Shaping a minibinder against an Alternaria TPR-like protein

The target is a TPR-like protein from Alternaria, possibly a single domain of it. The site is largely helical, extends over loops near the N-terminus, and mixes hydrophobic patches with charged side chains. The binder is a helical miniprotein of 89 residues. However reasonable they look, all structures and binding effects here are computed, not measured.

Target sequence: MPPMASSIHPDFRDDVTAAQARAADEKTERLFFEQQVAKRAGDMDRYMQLAQEMLQTRLGVYKSDSMPVGDAWCLIGSAYQRESKLQEAIAATEKSIEIHAAGNNEDNFLLAREQFCLIMEDMDNLPDAKEIRLRGASTGSMVCSSPQVCWAKCNLKRCS

Starting binder: MTEEEKEKFFEILKKEFGEKKAKIMVETLPFWMIRMELFKLAREAKPLLPRLSLQDILDEMVVVAYEARQSGEELSLEEIAAKAIEKLR

Backbone model:
Amino acid sequence: MPPMASSIHPDFRDDVTAAQARAADEKTERLFFEQQVAKRAGDMDRYMQLAQEMLQTRLGVYKSDSMPVGDAWCLIGSAYQRESKLQEAIAATEKSIEIHAAGNNEDNFLLAREQFCLIMEDMDNLPDAKEIRLRGASTGSMVCSSPQVCWAKCNLKRCS
Amino acid sequence: MTEEEKEKFFEILKKEFGEKKAKIMVETLPFWMIRMELFKLAREAKPLLPRLSLQDILDEMVVVAYEARQSGEELSLEEIAAKAIEKLR
């Protein structure tokens, strides 16, 4: 039994057709490559615009608590981080973490958690960020040191 | 993905999720399968590229996979990952 079958997303909205889902996936693929061009050019305004468009495109066909939407929120968190808008980056990445924790999307949860740690490093909170990342590889409890870090630690603990 | 592979996955998905959702999932499957399969390899590559985010590593692997498909190259997932790592070093 391929393990991939259990991780494919049944979270399309009930009113979505195969043609609509395919069109959305084709658009997100185009947006992805446009975003890679923007990243290489250092065009962070375009990078953010494309991340937001990808989220809207996925919301058009997927449920708001689905893995594809959770991944889109993580990408928005990365985009805010690149613009040094760290509070917005935290909020977007927390949405991704919450979605993936609830869905038991282990790999995507780890991606979002690593993104959160990178944001915390930008905030010069390295000891907490390094501790979260190391504990994310195993089950562990952590002492809370700030509201944002405490929330991340509690979610990581709950999901490990 | 070949039509044979699509039919095989459709039957698996139909059993688990029902026919309506399986039909939709098969139509979106190739993009999600590539990204999901490469995610494990990106995690394994992360220690080799500690200054890059996991997202950046995964994104480059997806770019390499797409470029191989467009050029008609048949690369394994491990070959895709190795090429992406070389480009990022």
């Amino acid at each position: 039994m391929p393990p991939m079958a259990s991780s494919i997303h049944p979270d399309f909205r009930d009113d979505v057709t195969a043609a609509q889902a395919r069109a959305a996936d084709e658009k997100t693929e185009r947006l992805f490559f446009e975003q890679q061009v923007a990243k290489r050019a250092g065009d962070m305004d375009r990078y953010m615009q494309l991340a937001q468009e990808m989220l809207q495109t996925r919301l058009g066909v997927y449920k708001s608590d689905s893995m594809p939407v959770g991944d889109a929120w993580c990408l928005i968190g990365s985009a805010y981080q690149r613009e040094s808008k760290l509070q917005e980056a935290i909020a977007a990445t927390e949405k991704s973490i919450e979605i993936h924790a609830a869905g038991n999307n282990e790999d995507n949860f780890l991606l979002a958690r690593e993104q959160f740690c990178l944001i915390m490093e930008d905030m010069d909170n390295l000891p907490d960020a390094k501790e979260i990342r190391l504990r994310g590889a195993s089950t562990g409890s952590m002492v809370c040191s700030s509201p944002q870090v405490c929330w991340a630690k509690c979610n990581l603990k709950r999901c490990s | 993905m070949t039509e044979e592979e699509k039919e095989k996955f459709f039957e698996i998905l139909k059993k688990e999720f029902g026919e309506k959702k399986a039909k939709i999932m098969v139509e979106t499957l190739p993009f999600w399968m590539i990204r999901m399969e490469l995610f494990k390899l990106a995690r394994e590559a992360k220690p080799l590229l500690p200054r890059l985010s996991l997202q950046d590593i995964l994104d480059e692997m997806v770019v390499v996979a797409y470029e191989a498909r467009q050029s008609g190259e048949e690369l394994s997932l491990e070959e895709i990952a190795a090429k992406a790592i070389e480009k990022l070093r």

Initially, binder helix 1 and the start of helix 2 lie against the target's N-terminal region, including P10 and F12. Helix 2 continues past target Y62 to D107 and L111, while helix 3 runs from target L111 across K39, Q36, F32 and E29. Each round makes substitutions in the template, the best binder so far.

Round 1 makes L58S, D59A and Y66K, and predicted binding is sharply reduced. In the template, D59 rests against target F32 and Q36, Y66 covers target E29 and F33, and L58 grazes target L111. The variant cannot be placed reliably, perhaps because helix 3 gives up packing at several points.

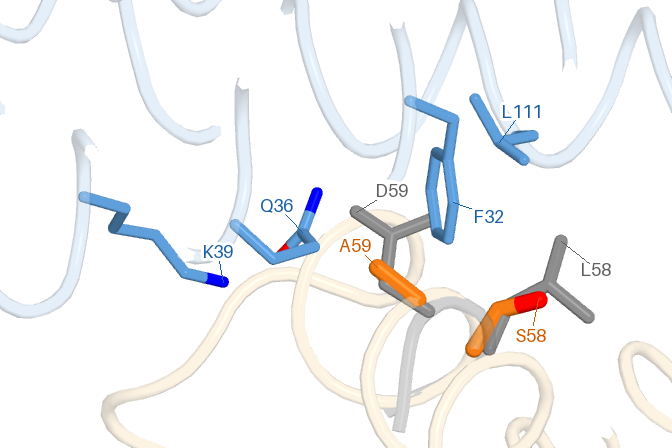
Binder D59A and L58S near target F32, Q36, K39 and L111, with old side chains gray, new ones orange and target residues blue. In every panel, a dashed line is a polar contact in that particular model; some don't hold up in repeat predictions, and the text doesn't count them.

Round 2 tries M25Y, V63D and Y66R, for a large predicted loss. Binder M25 had met target I8 and F12, and binder V63 target F32 and Q36. No dependable complex emerges. A carboxylate beside a phenyl ring is a plausible cost, as is removing the binder's Y66 ring.

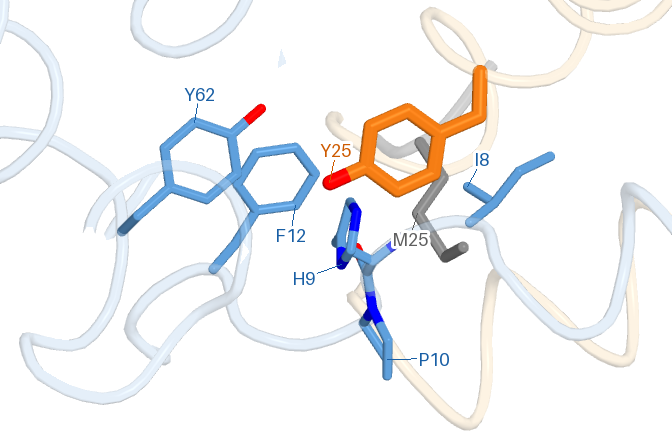
Binder M25Y, laid onto the template pose, near target I8 and F12.

With E16L, I24K and D56V, round 3 scores far below the template. Binder E16 only brushed target A5, but I24 nestled against target F12, T17 and A18, and D56 paired with target K39 and R82. The new arrangement is uncertain; charging a nonpolar contact and deleting salt bridges could both hurt.

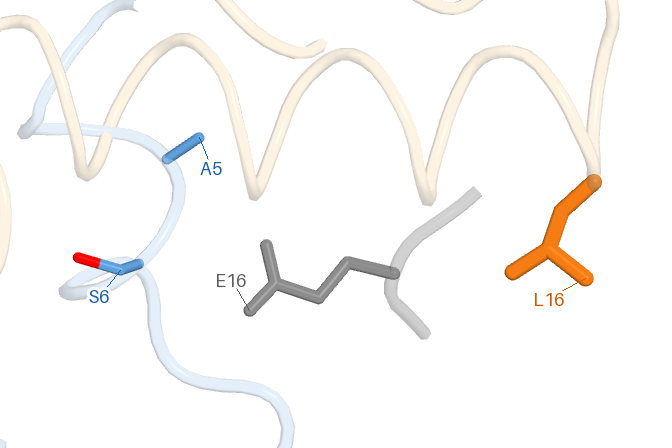
Binder E16L, laid onto the template pose, beside target A5 and S6.

In round 4, E16K, L29E and D59P send computed binding steeply down. Glutamate replaces a leucine that touched target I8, and proline, lacking an amide hydrogen, may distort helix 3 opposite target F32. Without a trustworthy pose, both explanations remain inferences.

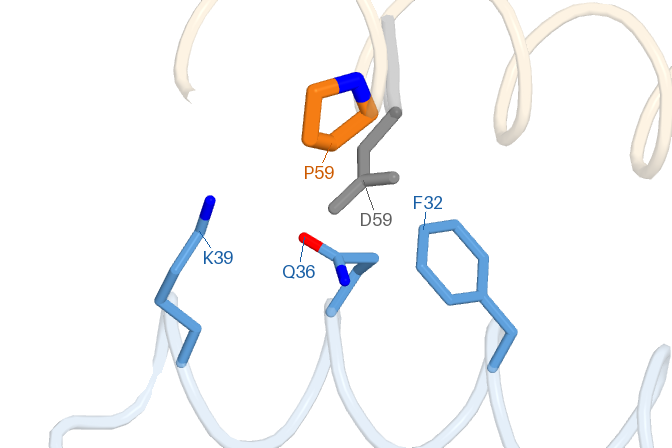
Binder D59P opposite target F32, Q36 and K39.

Round 5 introduces K21V, L54P and Y66W, and predicted binding is reduced. The binder shifts, and V21 lets go of target P10. P54 touches target E114 but lacks leucine's backbone hydrogen bond to it, and binder K46 loses its salt bridge there too. W66 keeps target F33 but not E29.

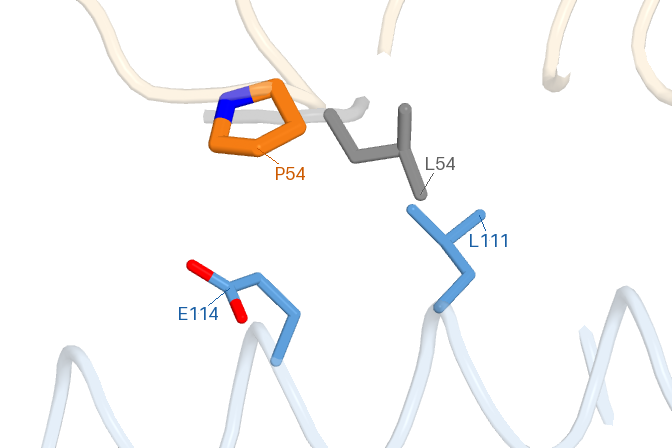
Binder L54P beside target L111 and E114.

Round 6 combines I24V, T28V and M36P, leaving predicted binding essentially unchanged. The pose moves, both valines lose target F12, and P36 only skims target P3 and D107. Binder W32 also loses target Y62, and binder R43 its salt bridge to target D107. The contacts don't explain why this costs so little.

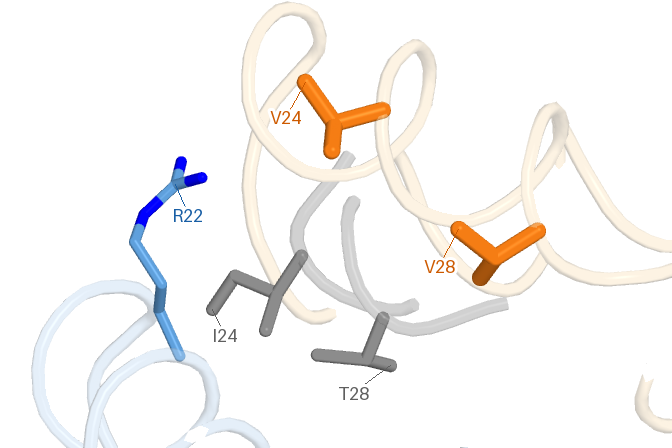
Binder I24V and T28V near target R22, with the old binder laid onto the new pose.

F17I, L54M and E60D in round 7 score about level with the template. In a shifted pose, I17 leaves target P10 and the shorter D60 loses the salt bridge to target R40. M54 preserves the backbone hydrogen bond to target E114 and reaches target W151, which may compensate. The starting design remains the template.

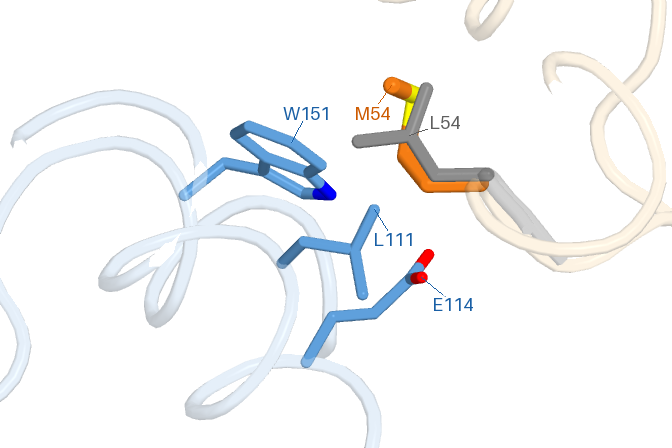
Binder L54M with target L111, E114 and W151.

Round 8 makes I12E, E16D and Q55R, and predicted binding is improved. Binder Q55 simply leaned on target L111; arginine keeps that contact, adds target L75 and forms a salt bridge with target D71. A long aliphatic stem with a positive tip seems well suited here, though its contribution is not isolated. Binder E12 and D16 make no lasting contact, and K46 loses its bridge to target E114. All three substitutions enter the template.

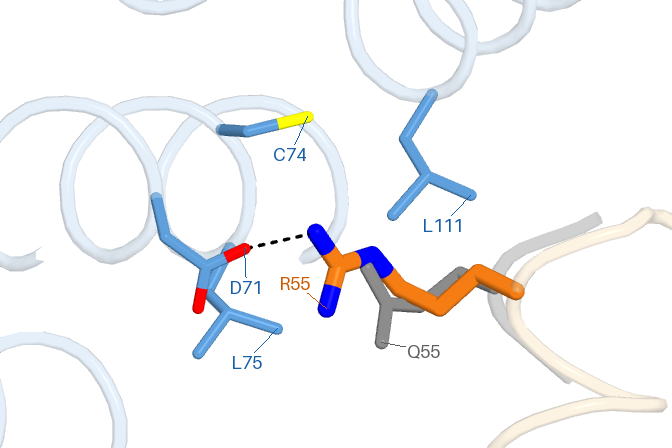
Binder Q55R among target D71, C74, L75 and L111.

Round 9 brings F39L, L54F and D59G, and a large predicted loss. The template's F39 and L54 both lie against target L110 and L111, while its D59 now hydrogen-bonds to target Q36 and pairs with target K39. The variant finds no convincing pose. Reshaping the hydrophobic pair could be responsible, as could a flexible glycine in helix 3.

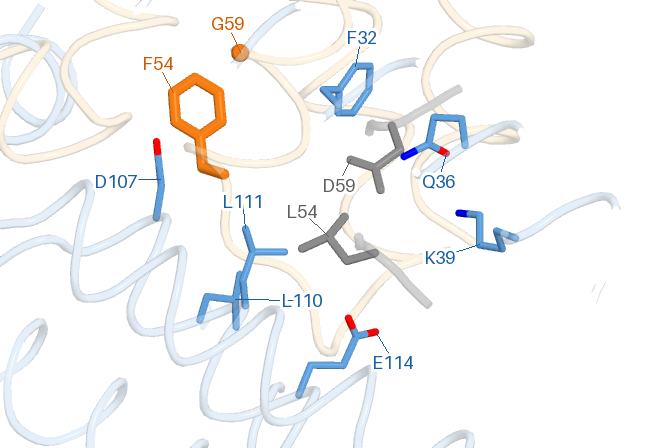
Binder L54F and D59G, laid onto the template pose, near target Q36, K39, L110 and L111.

Computed binding goes far down in round 10, with F9Y, D56E and Y66K. Binder F9 had no stable partner, D56 bridged to target K39 and R82, and Y66 hydrogen-bonded to target E29 while covering F33. The new contacts are unresolved, but acid length or the lost ring may matter. Lysine's charge, nominally a match for target E29, does not rescue this combination.

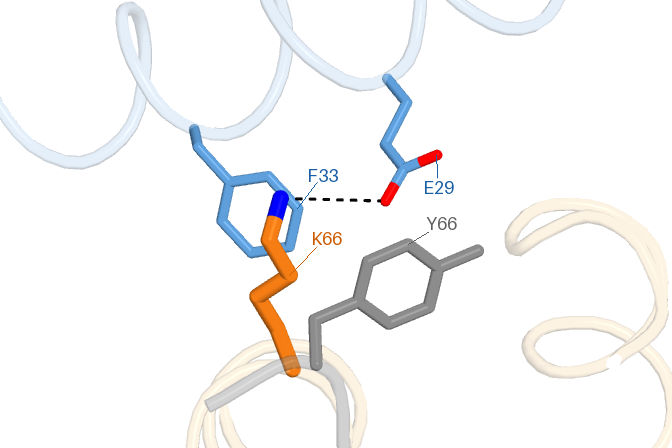
Binder Y66K beside target E29 and F33.

Round 11 tests L29G, L54A and D59Q, and scores far below the template. Trimming both leucines presumably removes packing against target I8, L110 and L111, and neutral glutamine cannot form the salt bridge to target K39. The variant's placement is too uncertain to confirm this.

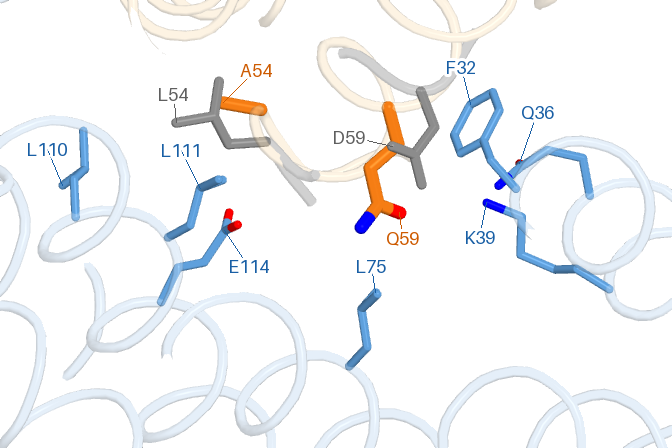
Binder D59Q and L54A, laid onto the template pose, near target Q36, K39, L111 and E114.

For R35V, D56K and D59P in round 12, predicted binding is greatly reduced. All three original residues made salt bridges: R35 to target D71, and both aspartates to target K39. No reliable pose results; lysine probably repels the target's basic patch, and proline may again disturb the helix.

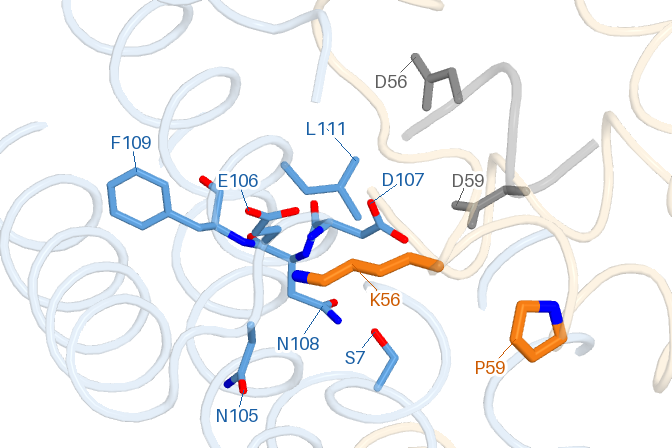
Binder D59P and D56K, laid onto the template pose, with target S7, D107, N108 and L111.

Round 13 makes F9I, M25P and L29M, with no appreciable change in predicted binding. The binder shifts, P25 gives up target H9 and F12, M29 gives up target I8, and I9 stays unengaged. Binder P30 picks up target S7, suggesting that this end of the interface can settle in more than one way.

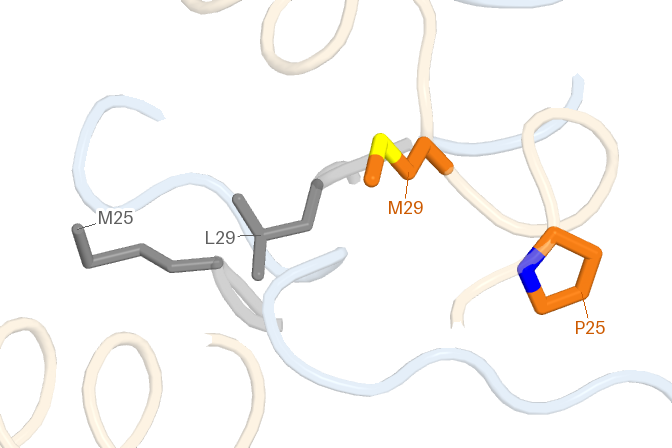
Binder M25P and L29M, with the old binder laid onto the new pose and no target residue close enough to draw.

L13E, F17D and R55Y give a predicted loss in round 14. In a shifted pose, Y55 contacts target C74, L111 and Q115 and hydrogen-bonds to the L111 backbone, but the salt bridge to target D71 is gone. The new acids lose their predecessors' faint contacts around target H9, and binder K21 and I24 lose target D14 and F12, so either region could be responsible.

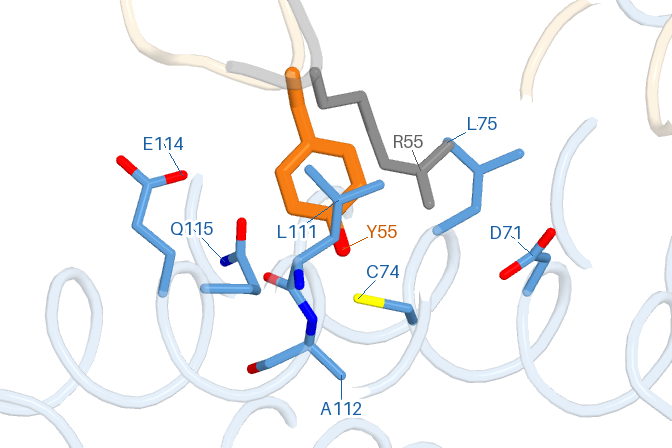
Binder R55Y among target D71, C74, L111 and Q115.

Round 15 tries F17S, F39Y and K40F, and computed binding drops sharply. Binder F17 and K40 had little or no contact, whereas F39 sat against target D107, L110 and L111. An added hydroxyl may fit poorly there, although the variant yields no credible complex to inspect.

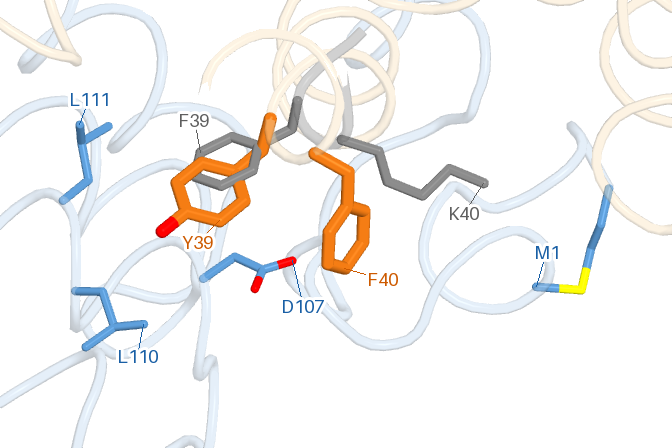
Binder F39Y and K40F near target M1, D107, L110 and L111.

In round 16, R35Q, R55Q and L77K leave predicted binding about the same. Both salt bridges to target D71 disappear, Q55 retains target L111, and K77 remains unengaged. As the pose shifts, binder L29 gains target F12 and binder F31 gains target F32. This packing may compensate; in any case, R55 is not indispensable.

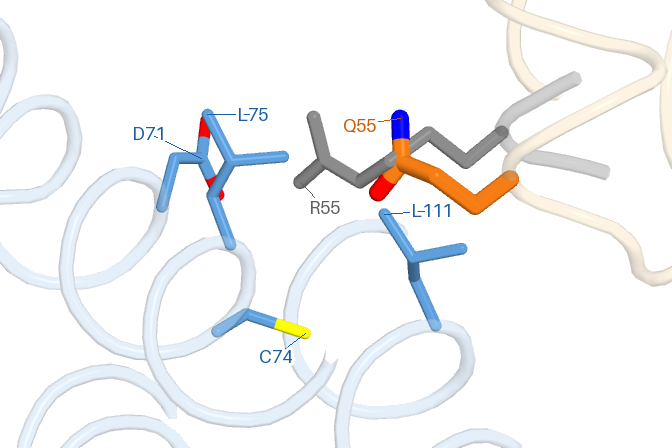
Binder R55Q beside target D71, C74, L75 and L111.

Round 17, with D16G, F17W and I24V, scores below the template. None of the new residues holds a contact in the shifted pose, and isoleucine's packing against target F12, T17 and A18 is lost. Since I24V was tolerated in round 6, the cause may lie in its companions or the changed template.

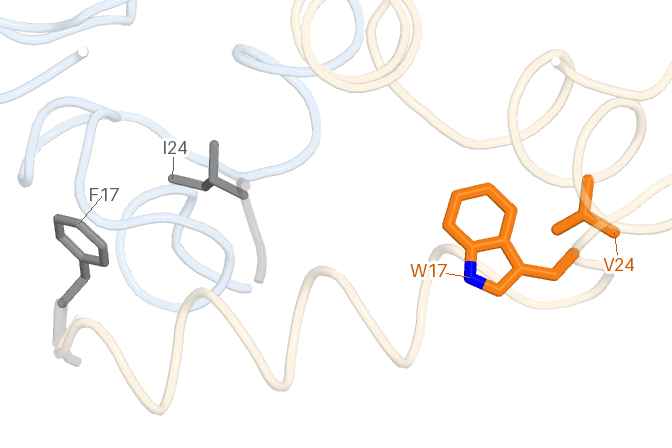
Binder I24V and F17W, with the old binder laid onto the new pose and no target residue near enough to show.

Round 18 makes F9Y, M36Y and E86K, for a large predicted gain. Binder Y9 now meets target A5, and Y36 keeps methionine's contact with target I8 while adding P3; aromatic rings often sit well against proline. K86 has no steady partner. Binder L13 gains target S6 and K21 gains target F12, though L29 loses target I8 and F39 loses target L110. A better hold on the target's N-terminus is the likely explanation, but no substitution is isolated, and F9Y also featured in round 10's loss. All three are kept.

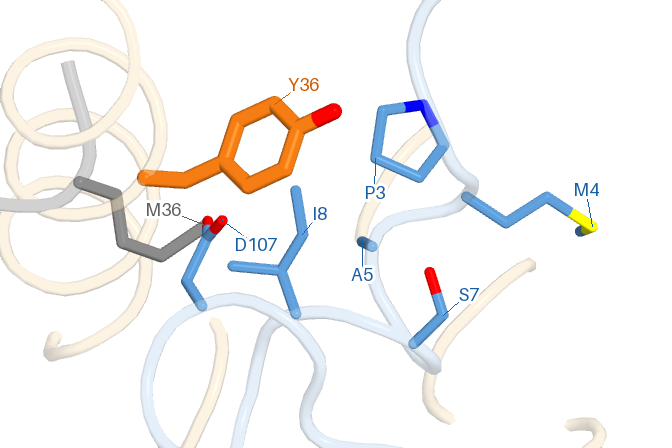
Binder M36Y near target P3, M4, S7 and I8.

The best design comes from round 18 and carries F9Y, I12E, E16D, M36Y, Q55R and E86K, with predicted binding far above the start. In its confidently modelled interface, binder E12 and D16, initially unengaged, hydrogen-bond to the target's A5 backbone and S6, respectively.

Final binder: MTEEEKEKYFEELKKDFGEKKAKIMVETLPFWMIRYELFKLAREAKPLLPRLSLRDILDEMVVVAYEARQSGEELSLEEIAAKAIKKLR

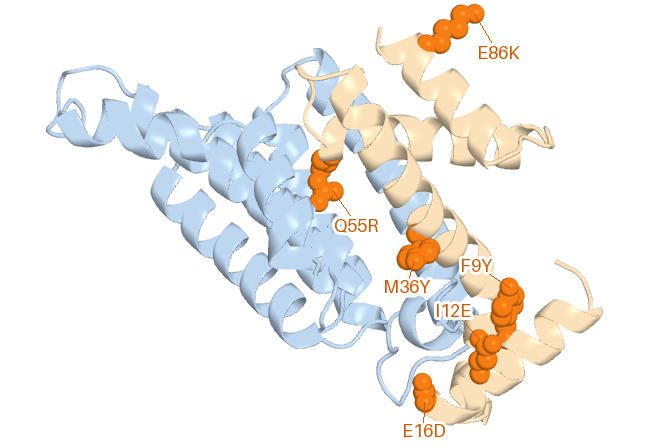
The final complex, with the target pale blue, the binder pale orange and side chains that differ from the start as orange spheres.

The predictions favor preserving the face of binder helix 3: aspartates at 56 and 59 for target K39, valines at 62 and 63 against target F32, and tyrosine at 66 over target E29 and F33. Every variant altering 56, 59 or 66 scores lower, though always with other substitutions present. Around target L111, they favor phenylalanine at binder 39 and leucine or methionine at 54, with its backbone free to bond to target E114. Arginine at 55 suits target D71, but glutamine can serve.

The target's N-terminal region appears more accommodating. The best-scoring arrangement offers it tyrosines at binder 9 and 36, acids at 12 and 16, and hydrophobic I24, M25 and W32. The combinations to avoid, by these predictions, put proline or glycine in helix 3, remove the acids facing target K39, replace binder F39, or place charges at the binder's packing positions 24, 29, 63 and 66.